Mutating a minibinder against Phaeobacter YafP

The binder covers a mixed surface of YafP, a putative N-acetyltransferase from Phaeobacter. One part is a helix and adjoining loop rich in charged side chains. The other is a set of strands and a proline-containing loop, offering aromatic and aliphatic groups as well as backbone hydrogen-bond partners. The 77-residue binder meets this surface with its second and third helices and its C-terminal tail.

Target sequence: MSDAAKGRLRAADPSDAAALARVFFRAIHIGAASAYDDAQRNAWCPAMPPTERFEDRLRDGRRTWVWVMPFNGEEQPVAFIDLQSKGDGLGHIDMLFCDPDVAGQGIASRLFTYLEQFARELRLTCLRVEASELAAPLFKSRGFVVLERQDIRRNNVTLHNYRMEKHL

Starting binder: MERYLRYLREAIEEAEEIVEELLAAKDLEGAREALRELARLIREYERSGGKDVSKYRERLLELIRKYEDIEGYLNFA

In silico complex, binder last:
Amino acid sequence: MSDAAKGRLRAADPSDAAALARVFFRAIHIGAASAYDDAQRNAWCPAMPPTERFEDRLRDGRRTWVWVMPFNGEEQPVAFIDLQSKGDGLGHIDMLFCDPDVAGQGIASRLFTYLEQFARELRLTCLRVEASELAAPLFKSRGFVVLERQDIRRNNVTLHNYRMEKHL
Amino acid sequence: MERYLRYLREAIEEAEEIVEELLAAKDLEGAREALRELARLIREYERSGGKDVSKYRERLLELIRKYEDIEGYLNFA
């Protein structure tokens, strides 16, 4: 059991890639089980992502922040959020994931608060996200509105998310 | 410096074409390596004072999304 007061936020670096892959996998297969069935979670995340997938994401110009917590004498990333600049003042949040072992402690909200401050300093005027059933309540509470519900079909499985936006 | 920036723009455009060809061929390992080279060229272009970097980054992100789609992972929050 972890106390969020023992953690801190920092910018991600490529050496975090394996931890981000693990958080992504665990958040979907364990954390999202209350809202998405096994077939849906497998369509979302078919396997543990290769570390290289997250290394490449961390080097493609997006900004990523992690929440780290002490664990076995080392600080380990347990949650992350990222921001892609799309031009014309538009920012896109591609991922927001929190390890299920530390879910429900306000970590995702703290990550978003920092991202929003950063976005305002960059003079972004709009943030957009495709939010799962798990993330949509957070974004709604932070002033996002739902533009549409989207259905994604993969391998004869349908799962949905919500396209949302907030003007800054 | 202007000749170098023109060289980099041409290299970026060529790298984009290579990524597209490899994605069309479903060559994931080749596409991943070509994407890494494209990203490196864009970083060098920016470091060297290139303009309109955001346009190249946006295209890179589109190509990465296509790559990830072939991998079969879905990205949303």
């Amino acid at each position: 059991m972890s106390d969020a007061a023992k953690g801190r936020l920092r910018a991600a670096d490529p050496s975090d890639a394996a931890a981000l892959a693990r958080v992504f996998f665990r958040a979907i297969h364990i954390g999202a089980a209350s809202a998405y069935d096994d077939a849906q979670r497998n369509a979302w995340c078919p396997a543990m992502p290769p570390t290289e997938r997250f290394e490449d994401r961390l080097r493609d110009g997006r900004r990523t922040w992690v929440w780290v917590m002490p664990f076995n004498g080392e600080e380990q990333p347990v949650a992350f959020i990222d921001l892609q600049s799309k031009g014309d003042g538009l920012g896109h949040i591609d991922m927001l994931f929190c390890d299920p072992d530390v879910a429900g402690q306000g970590i995702a909200s703290r990550l978003f608060t920092y991202l929003e401050q950063f976005a305002r300093e960059l003079r972004l005027t709009c943030l957009r996200v495709e939010a799962s059933e798990l993330a949509a309540p957070l974004f709604k509470s932070r002033g996002f509105v739902v533009l549409e519900r989207q259905d994604i079909r993969r391998n004869n499985v349908t799962l949905h998310n919500y396209r949302m936006e907030k003007h800054l | 410096m202007e000749r170098y920036l023109r060289y980099l723009r041409e290299a970026i455009e060529e790298a984009e074409e290579i990524v597209e060809e490899l994605l069309a061929a479903k060559d994931l390992e080749g596409a991943r390596e070509a994407l890494r080279e494209l990203a490196r060229l864009i970083r060098e272009y920016e470091r060297s004072g290139g303009k309109d970097v955001s346009k190249y980054r946006e295209r890179l992100l589109e190509l990465i999304r296509k790559y990830e789609d072939i991998e079969g992972y879905l990205n949303f929050a």

All structures and binding outcomes here are computed predictions, and none is an experimental measurement. Each candidate carries mutations in the binder and is compared with the parent, the best design up to that point.

1. Arg36→Lys/Tyr73→Met/Leu74→Phe ranks far lower than the starting design. In the parent, helix 2 residue Arg36 pairs with target Asp56. In the tail, Tyr73 lies along the target's Cys45–Pro49 loop and hydrogen-bonds to its backbone, while Leu74 nestles among target Trp44, Ile152, Arg154 and Leu159. The candidate has no reliable placement, so the loss cannot be traced to one mutation.

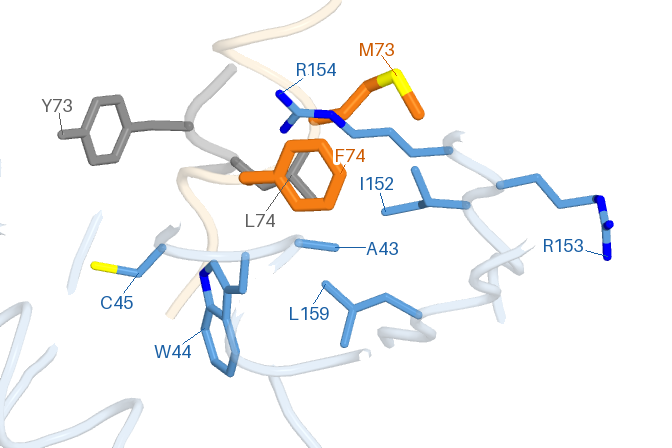
Leu74→Phe and Tyr73→Met near target Trp44, Cys45 and Arg154, with old side chains gray, new ones orange and target residues blue. Each close-up shows one of several predicted models, with close polar atoms joined by dashes; the text follows the consensus of the predictions, so the two can differ.

2. Glu58→Arg/Asp69→Glu/Glu71→Pro also ranks far lower. All three sit in helix 3, where Glu58 grazes target Lys86, and Asp69 and Glu71 form salt bridges with target Arg154 and Arg53. No dependable complex emerges. Proline removes a charge and may distort the helix end that launches the tail.

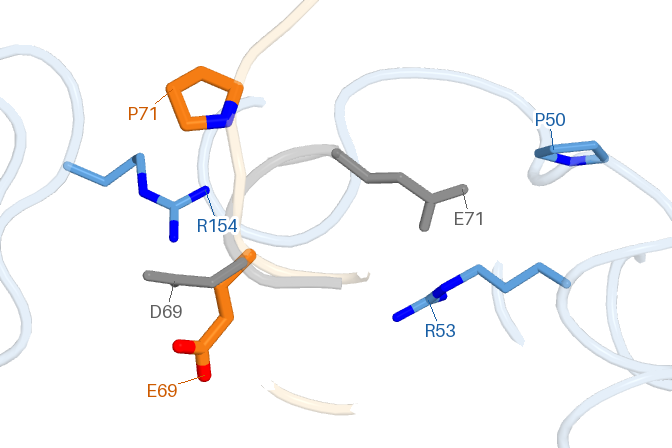
Glu71→Pro and Asp69→Glu overlaid on the parent's pose, beside target Pro50, Arg53 and Arg154.

3. With Ile70→Leu/Asn75→Pro, the ranking falls far below the parent's. Ile70, in helix 3, has no lasting target contact, whereas Asn75 in the tail hydrogen-bonds to target Arg53 and touches Met95. Proline cannot donate that kind of bond, but the candidate's position is too uncertain to establish a cause.

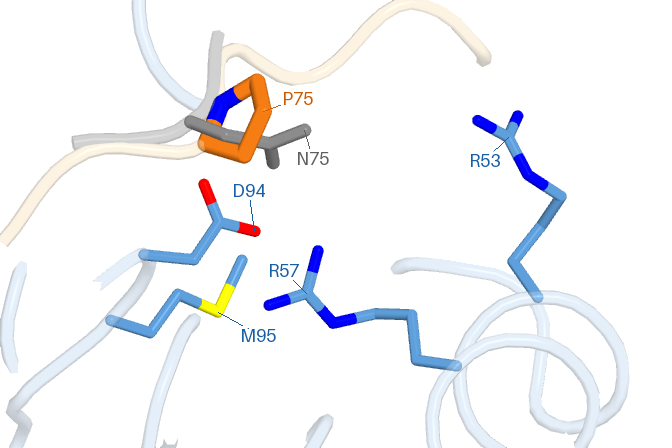
Asn75→Pro with target Arg53, Arg57, Asp94 and Met95.

4. Tyr73→Arg/Leu74→Phe comes out far lower, without a trustworthy pose. Arginine would put a positive charge where the tyrosine ring meets target Pro49 and Arg53, and phenylalanine may fit poorly beside target Trp44. Either could be responsible.

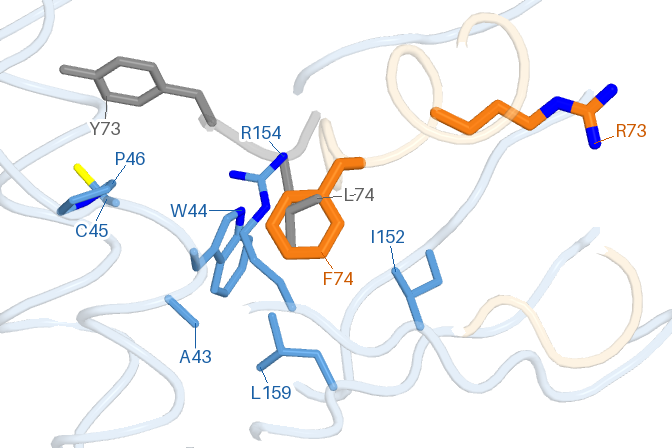
Leu74→Phe and Tyr73→Arg near target Trp44, Pro46 and Arg154.

5. Tyr73→Ser/Asn75→Tyr ranks far lower, and its binding mode is unresolved. Serine keeps a hydroxyl but lacks the ring's reach and surface against the target loop. Tyrosine at 75 meanwhile adds bulk where asparagine meets target Arg53 and Met95.

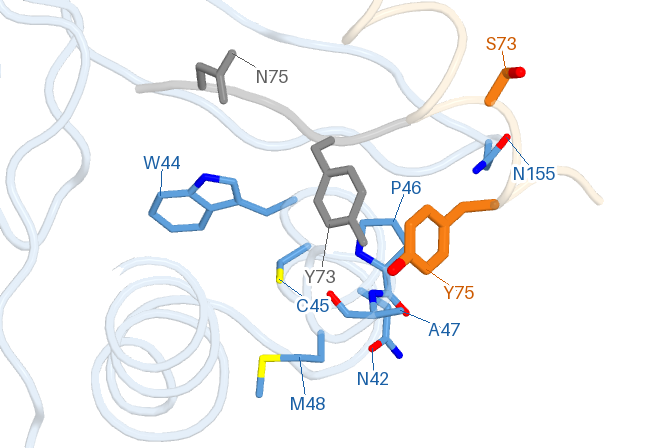
Tyr73→Ser and Asn75→Tyr overlaid on the parent's pose, with target Trp44, Cys45, Pro46 and Ala47.

6. For Asp69→Pro/Tyr73→Trp, the result is a far lower rank. Proline gives up the salt bridge to target Arg154 and may bend helix 3. Tryptophan stays aromatic, but is larger than tyrosine and lacks the hydroxyl that probably bonds to the target backbone. The model finds no convincing placement.

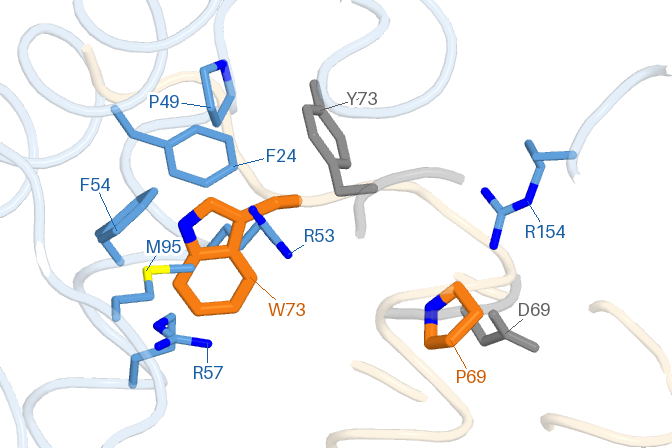
Tyr73→Trp and Asp69→Pro overlaid on the parent's pose, near target Phe24, Pro49, Arg53 and Arg154.

7. Gly72→Phe/Tyr73→Ser ranks far lower, again with no settled complex. Gly72 begins the tail, and its backbone hydrogen-bonds to target Arg154. Phenylalanine may restrict that turn, and an aromatic ring one position earlier evidently does not rescue a design lacking Tyr73.

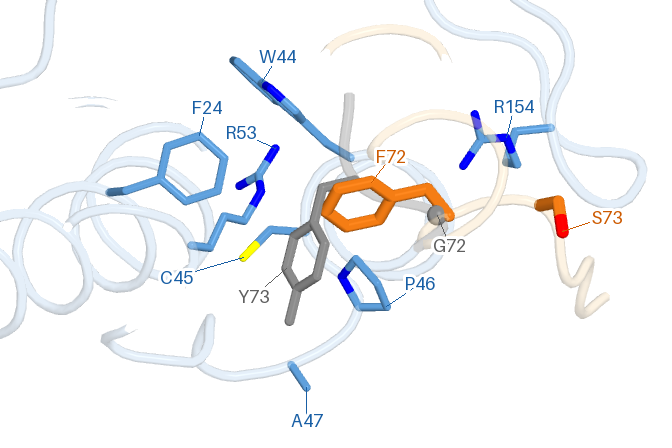
Tyr73→Ser and Gly72→Phe overlaid on the parent's pose, with target Trp44, Pro46, Arg53 and Arg154.

8. Arg43→Asn/Leu74→Glu ranks about level with the parent, which is retained. In helix 2, Asn43 preserves arginine's hydrogen bond to the backbone of target Arg59. Glu74 keeps the main-chain bonds to target Trp44, loses contact with Ile152 and gains a salt bridge to Arg154. The new charge pair plausibly offsets the lost hydrophobic contact.

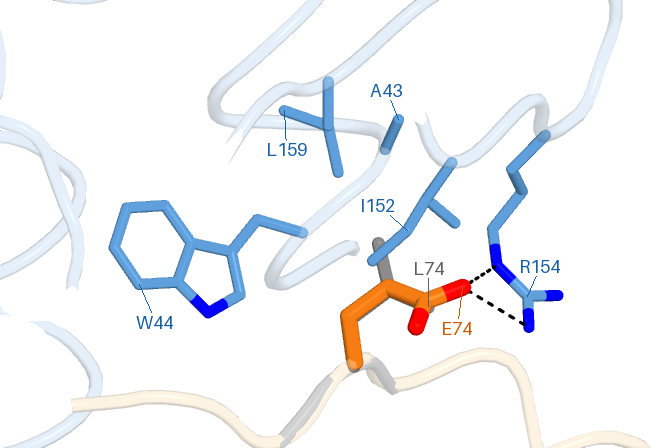
Leu74→Glu among target Trp44, Ile152, Arg154 and Leu159.

9. Leu61→Phe/Asp69→Asn/Asn75→Pro ranks higher and becomes the parent. Phe61, in helix 3, retains leucine's contacts with target Asp60 and Gln84 and reaches Arg62 too, whose guanidinium group suits an aromatic neighbor. Binder Arg65 gains a salt bridge to target Glu130. Against that, Asn69 loses the bridge to target Arg154, and Pro75 gives up the bond to target Arg53, only skimming Met95. The broader ring may explain the gain, though it is not tested alone. Proline at 75, also present in candidate 3, is acceptable in this setting.

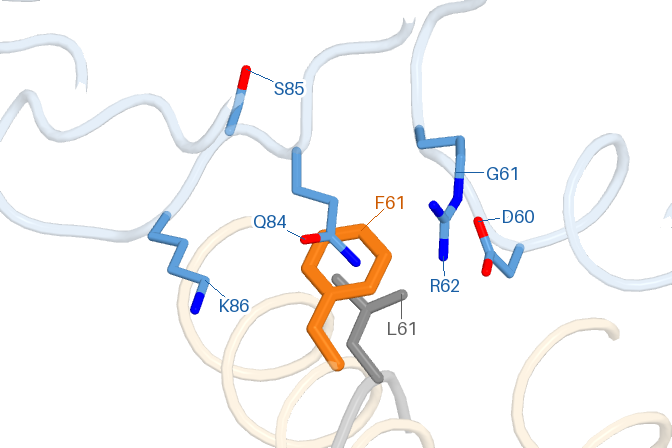
Leu61→Phe beside target Asp60, Arg62 and Gln84.

10. Glu29→Lys/Ile70→Leu ranks higher, and both mutations are carried forward. Neither position, in helices 2 and 3 respectively, holds a persistent target contact before or after, so contacts do not explain the gain. The parent now includes both mutations of candidate 3, showing how much their outcome depends on the surrounding sequence.

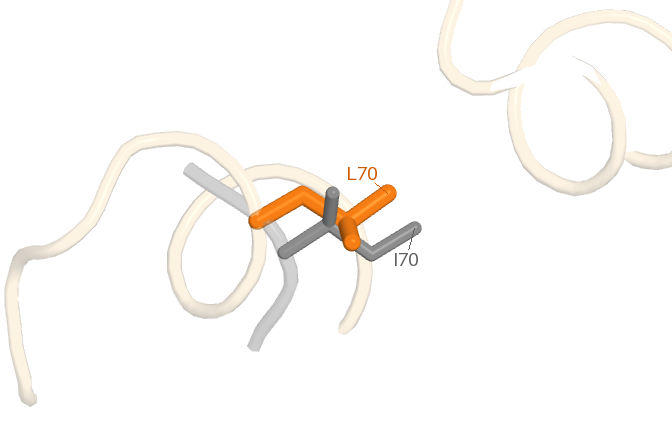
Ile70→Leu, with no target residue near enough to be drawn.

11. Phe61→Arg/Leu74→Arg drops far lower and cannot be placed with confidence. Phe61 borders target Arg62, and Leu74 borders target Arg154, so each new arginine would face a like charge. Repulsion is a reasonable inference, consistent with glutamate being tolerated at 74.

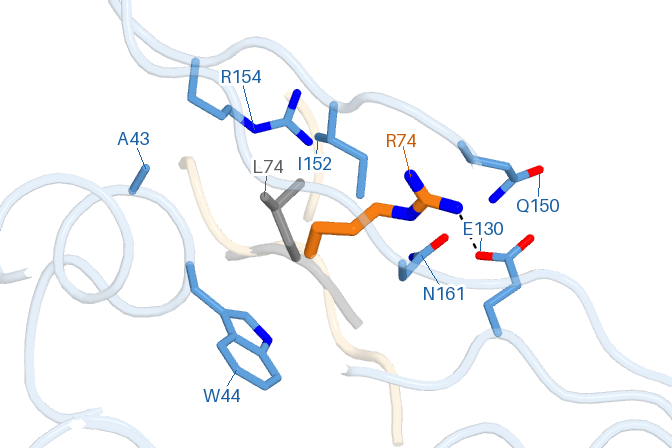
Leu74→Arg near target Trp44, Glu130, Ile152 and Arg154.

12. The candidate Arg43→Asp/Glu68→Lys/Pro75→Ala ranks far lower. In the parent, helix 3 residue Glu68 bridges target Arg53 and Arg57, so lysine would turn attraction into repulsion. That is the likeliest cause, but there is no credible pose to check. Aspartate may also lose the bond to target Arg59, and alanine loosens the tail.

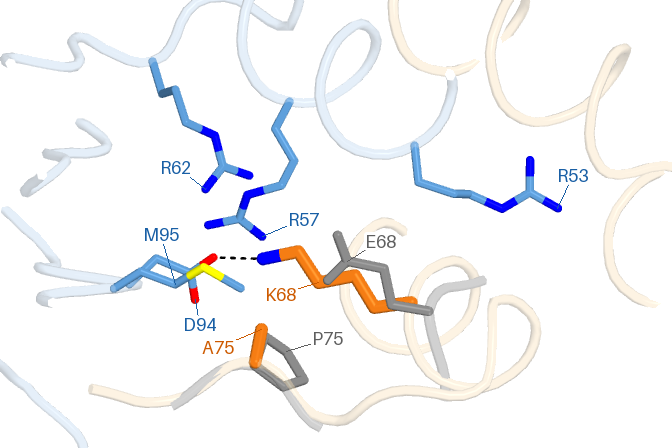
Glu68→Lys and Pro75→Ala with target Arg53, Arg57, Asp94 and Met95.

13. Phe76→Tyr/Ala77→Ser ranks lower. The parent's Phe76 is surrounded by target Trp44, Glu130, Ser132, Ile152, Leu159 and Asn161, of which Tyr76 keeps only Glu130. The terminal Ala77 rests against target Met95 and Leu96 and makes backbone hydrogen bonds with Glu130 and Ser132. Ser77 loses these for glancing contacts, suggesting that the tip of the tail is less well seated.

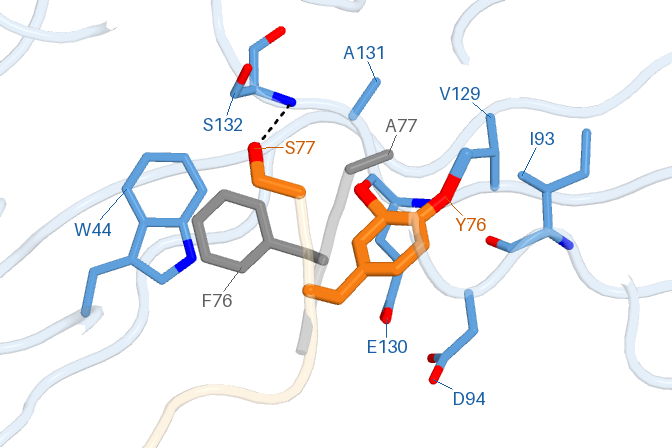
Phe76→Tyr and Ala77→Ser near target Trp44, Asp94, Glu130 and Ser132.

14. Ile64→Arg/Phe76→Tyr ranks higher and takes over as the parent. In helix 3, Ile64 simply touches target Asp60. Arg64 forms a salt bridge with it and reaches target Asp56, a good match for this acidic patch despite nearby Arg62. Tyr76 this time keeps target Trp44, Glu130 and Ile152 and adds a backbone bond to Asp94, while binder Pro75 gains a backbone bond to target Trp44. The contrast with candidate 13 points toward Ser77 as the liability there, although Arg64 could be compensating for the tyrosine.

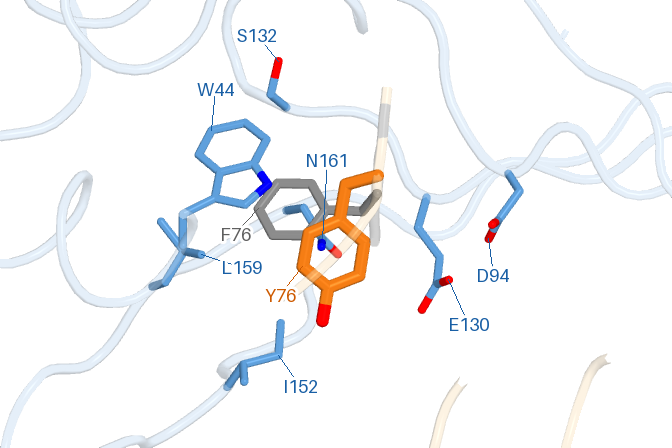
Phe76→Tyr among target Trp44, Asp94, Glu130 and Ile152.

15. Glu68→Tyr/Pro75→Leu/Tyr76→His ranks far lower. Tyr68 still lies against target Arg53 and Arg57 and bonds to the Arg53 backbone, but the salt bridges are gone. Leu75 loses the backbone bond to target Trp44. His76 gains a hydrogen bond to target Asn161 while leaving Asp94, Glu130 and Ile152. Binder Arg32 also lets go of target Glu52 and Asp56. The new hydrogen bonds apparently cannot make up for these losses.

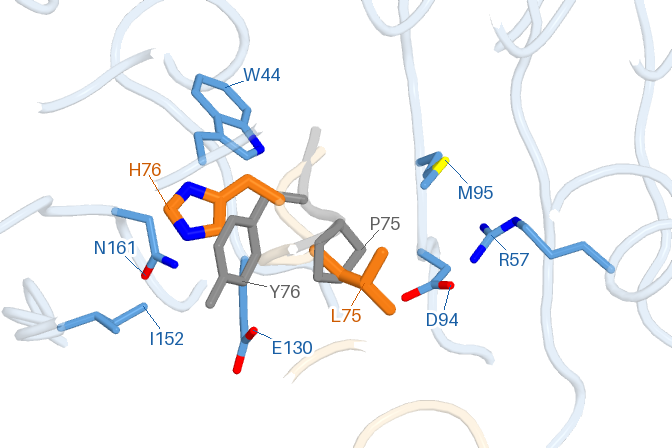
Tyr76→His and Pro75→Leu with target Trp44, Asp94, Met95 and Asn161.

16. With Glu71→Gln/Tyr73→Met, the design ranks far lower. Gln71 settles against target Arg53, which Glu71 only brushes in this parent. Met73 keeps target Pro49 and Arg53 and reaches Phe24, but loses Cys45, Pro46, Pro50 and the hydrogen bond to the Ala47 backbone. Binder Glu68 also loses its bridge to target Arg53. A flexible thioether seems a poor substitute for a ring that both covers the loop and bonds to it.

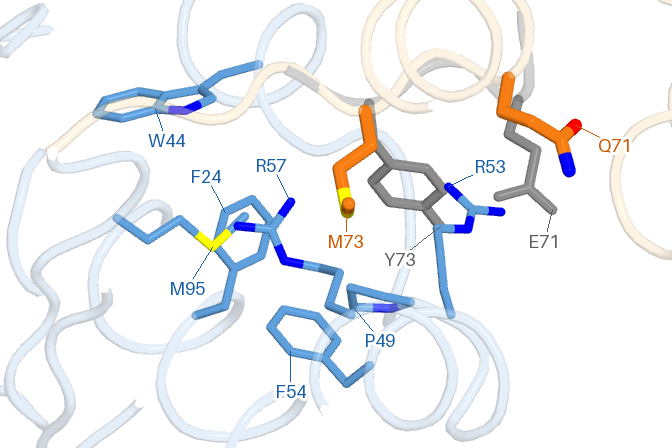
Tyr73→Met and Glu71→Gln near target Phe24, Pro49 and Arg53.

The best design overall is candidate 14, carrying Glu29→Lys/Leu61→Phe/Ile64→Arg/Asp69→Asn/Ile70→Leu/Asn75→Pro/Phe76→Tyr. It ranks far higher than the start, and its interface is predicted with confidence.

Final binder: MERYLRYLREAIEEAEEIVEELLAAKDLKGAREALRELARLIREYERSGGKDVSKYRERLFELRRKYENLEGYLPYA

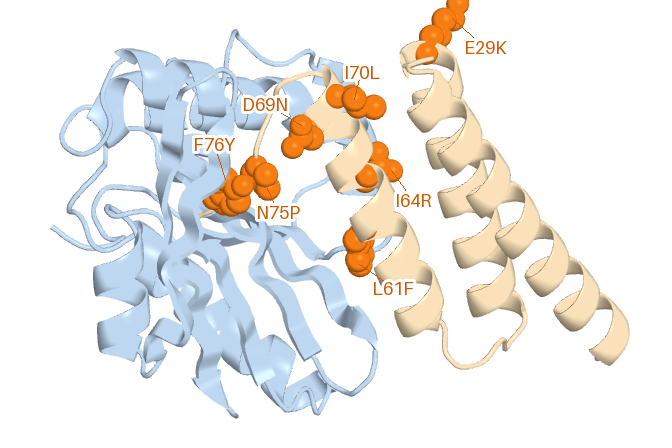
The whole final complex, with the target pale blue, the binder pale orange and side chains that differ from the start as orange spheres.

The predictions favor a binder that fits its tail closely to the target. Tyrosine belongs at 73, against the target's Cys45–Pro50 loop: every candidate replacing it ranks far lower, though always alongside other mutations. Position 74 bonds through its backbone to target Trp44 and accepts leucine or glutamate, while candidates with phenylalanine or arginine there fare badly. Proline can serve at 75, followed by phenylalanine or tyrosine at 76 and alanine at 77, whose backbone pairs with target Glu130 and Ser132.

Along the helices, the predictions favor complementary charge. That means binder arginines at 32, 36 and 64 facing target Asp56 and Asp60, another at 65 facing target Asp94 and Glu130, and glutamate at 68 between target Arg53 and Arg57. An aromatic ring at 61 suits the patch beside target Arg62. They argue against positive charge at 61, 68 or 74, proline near the end of helix 3, and serine at the tail's tip, with the caution that each was tried only in combination.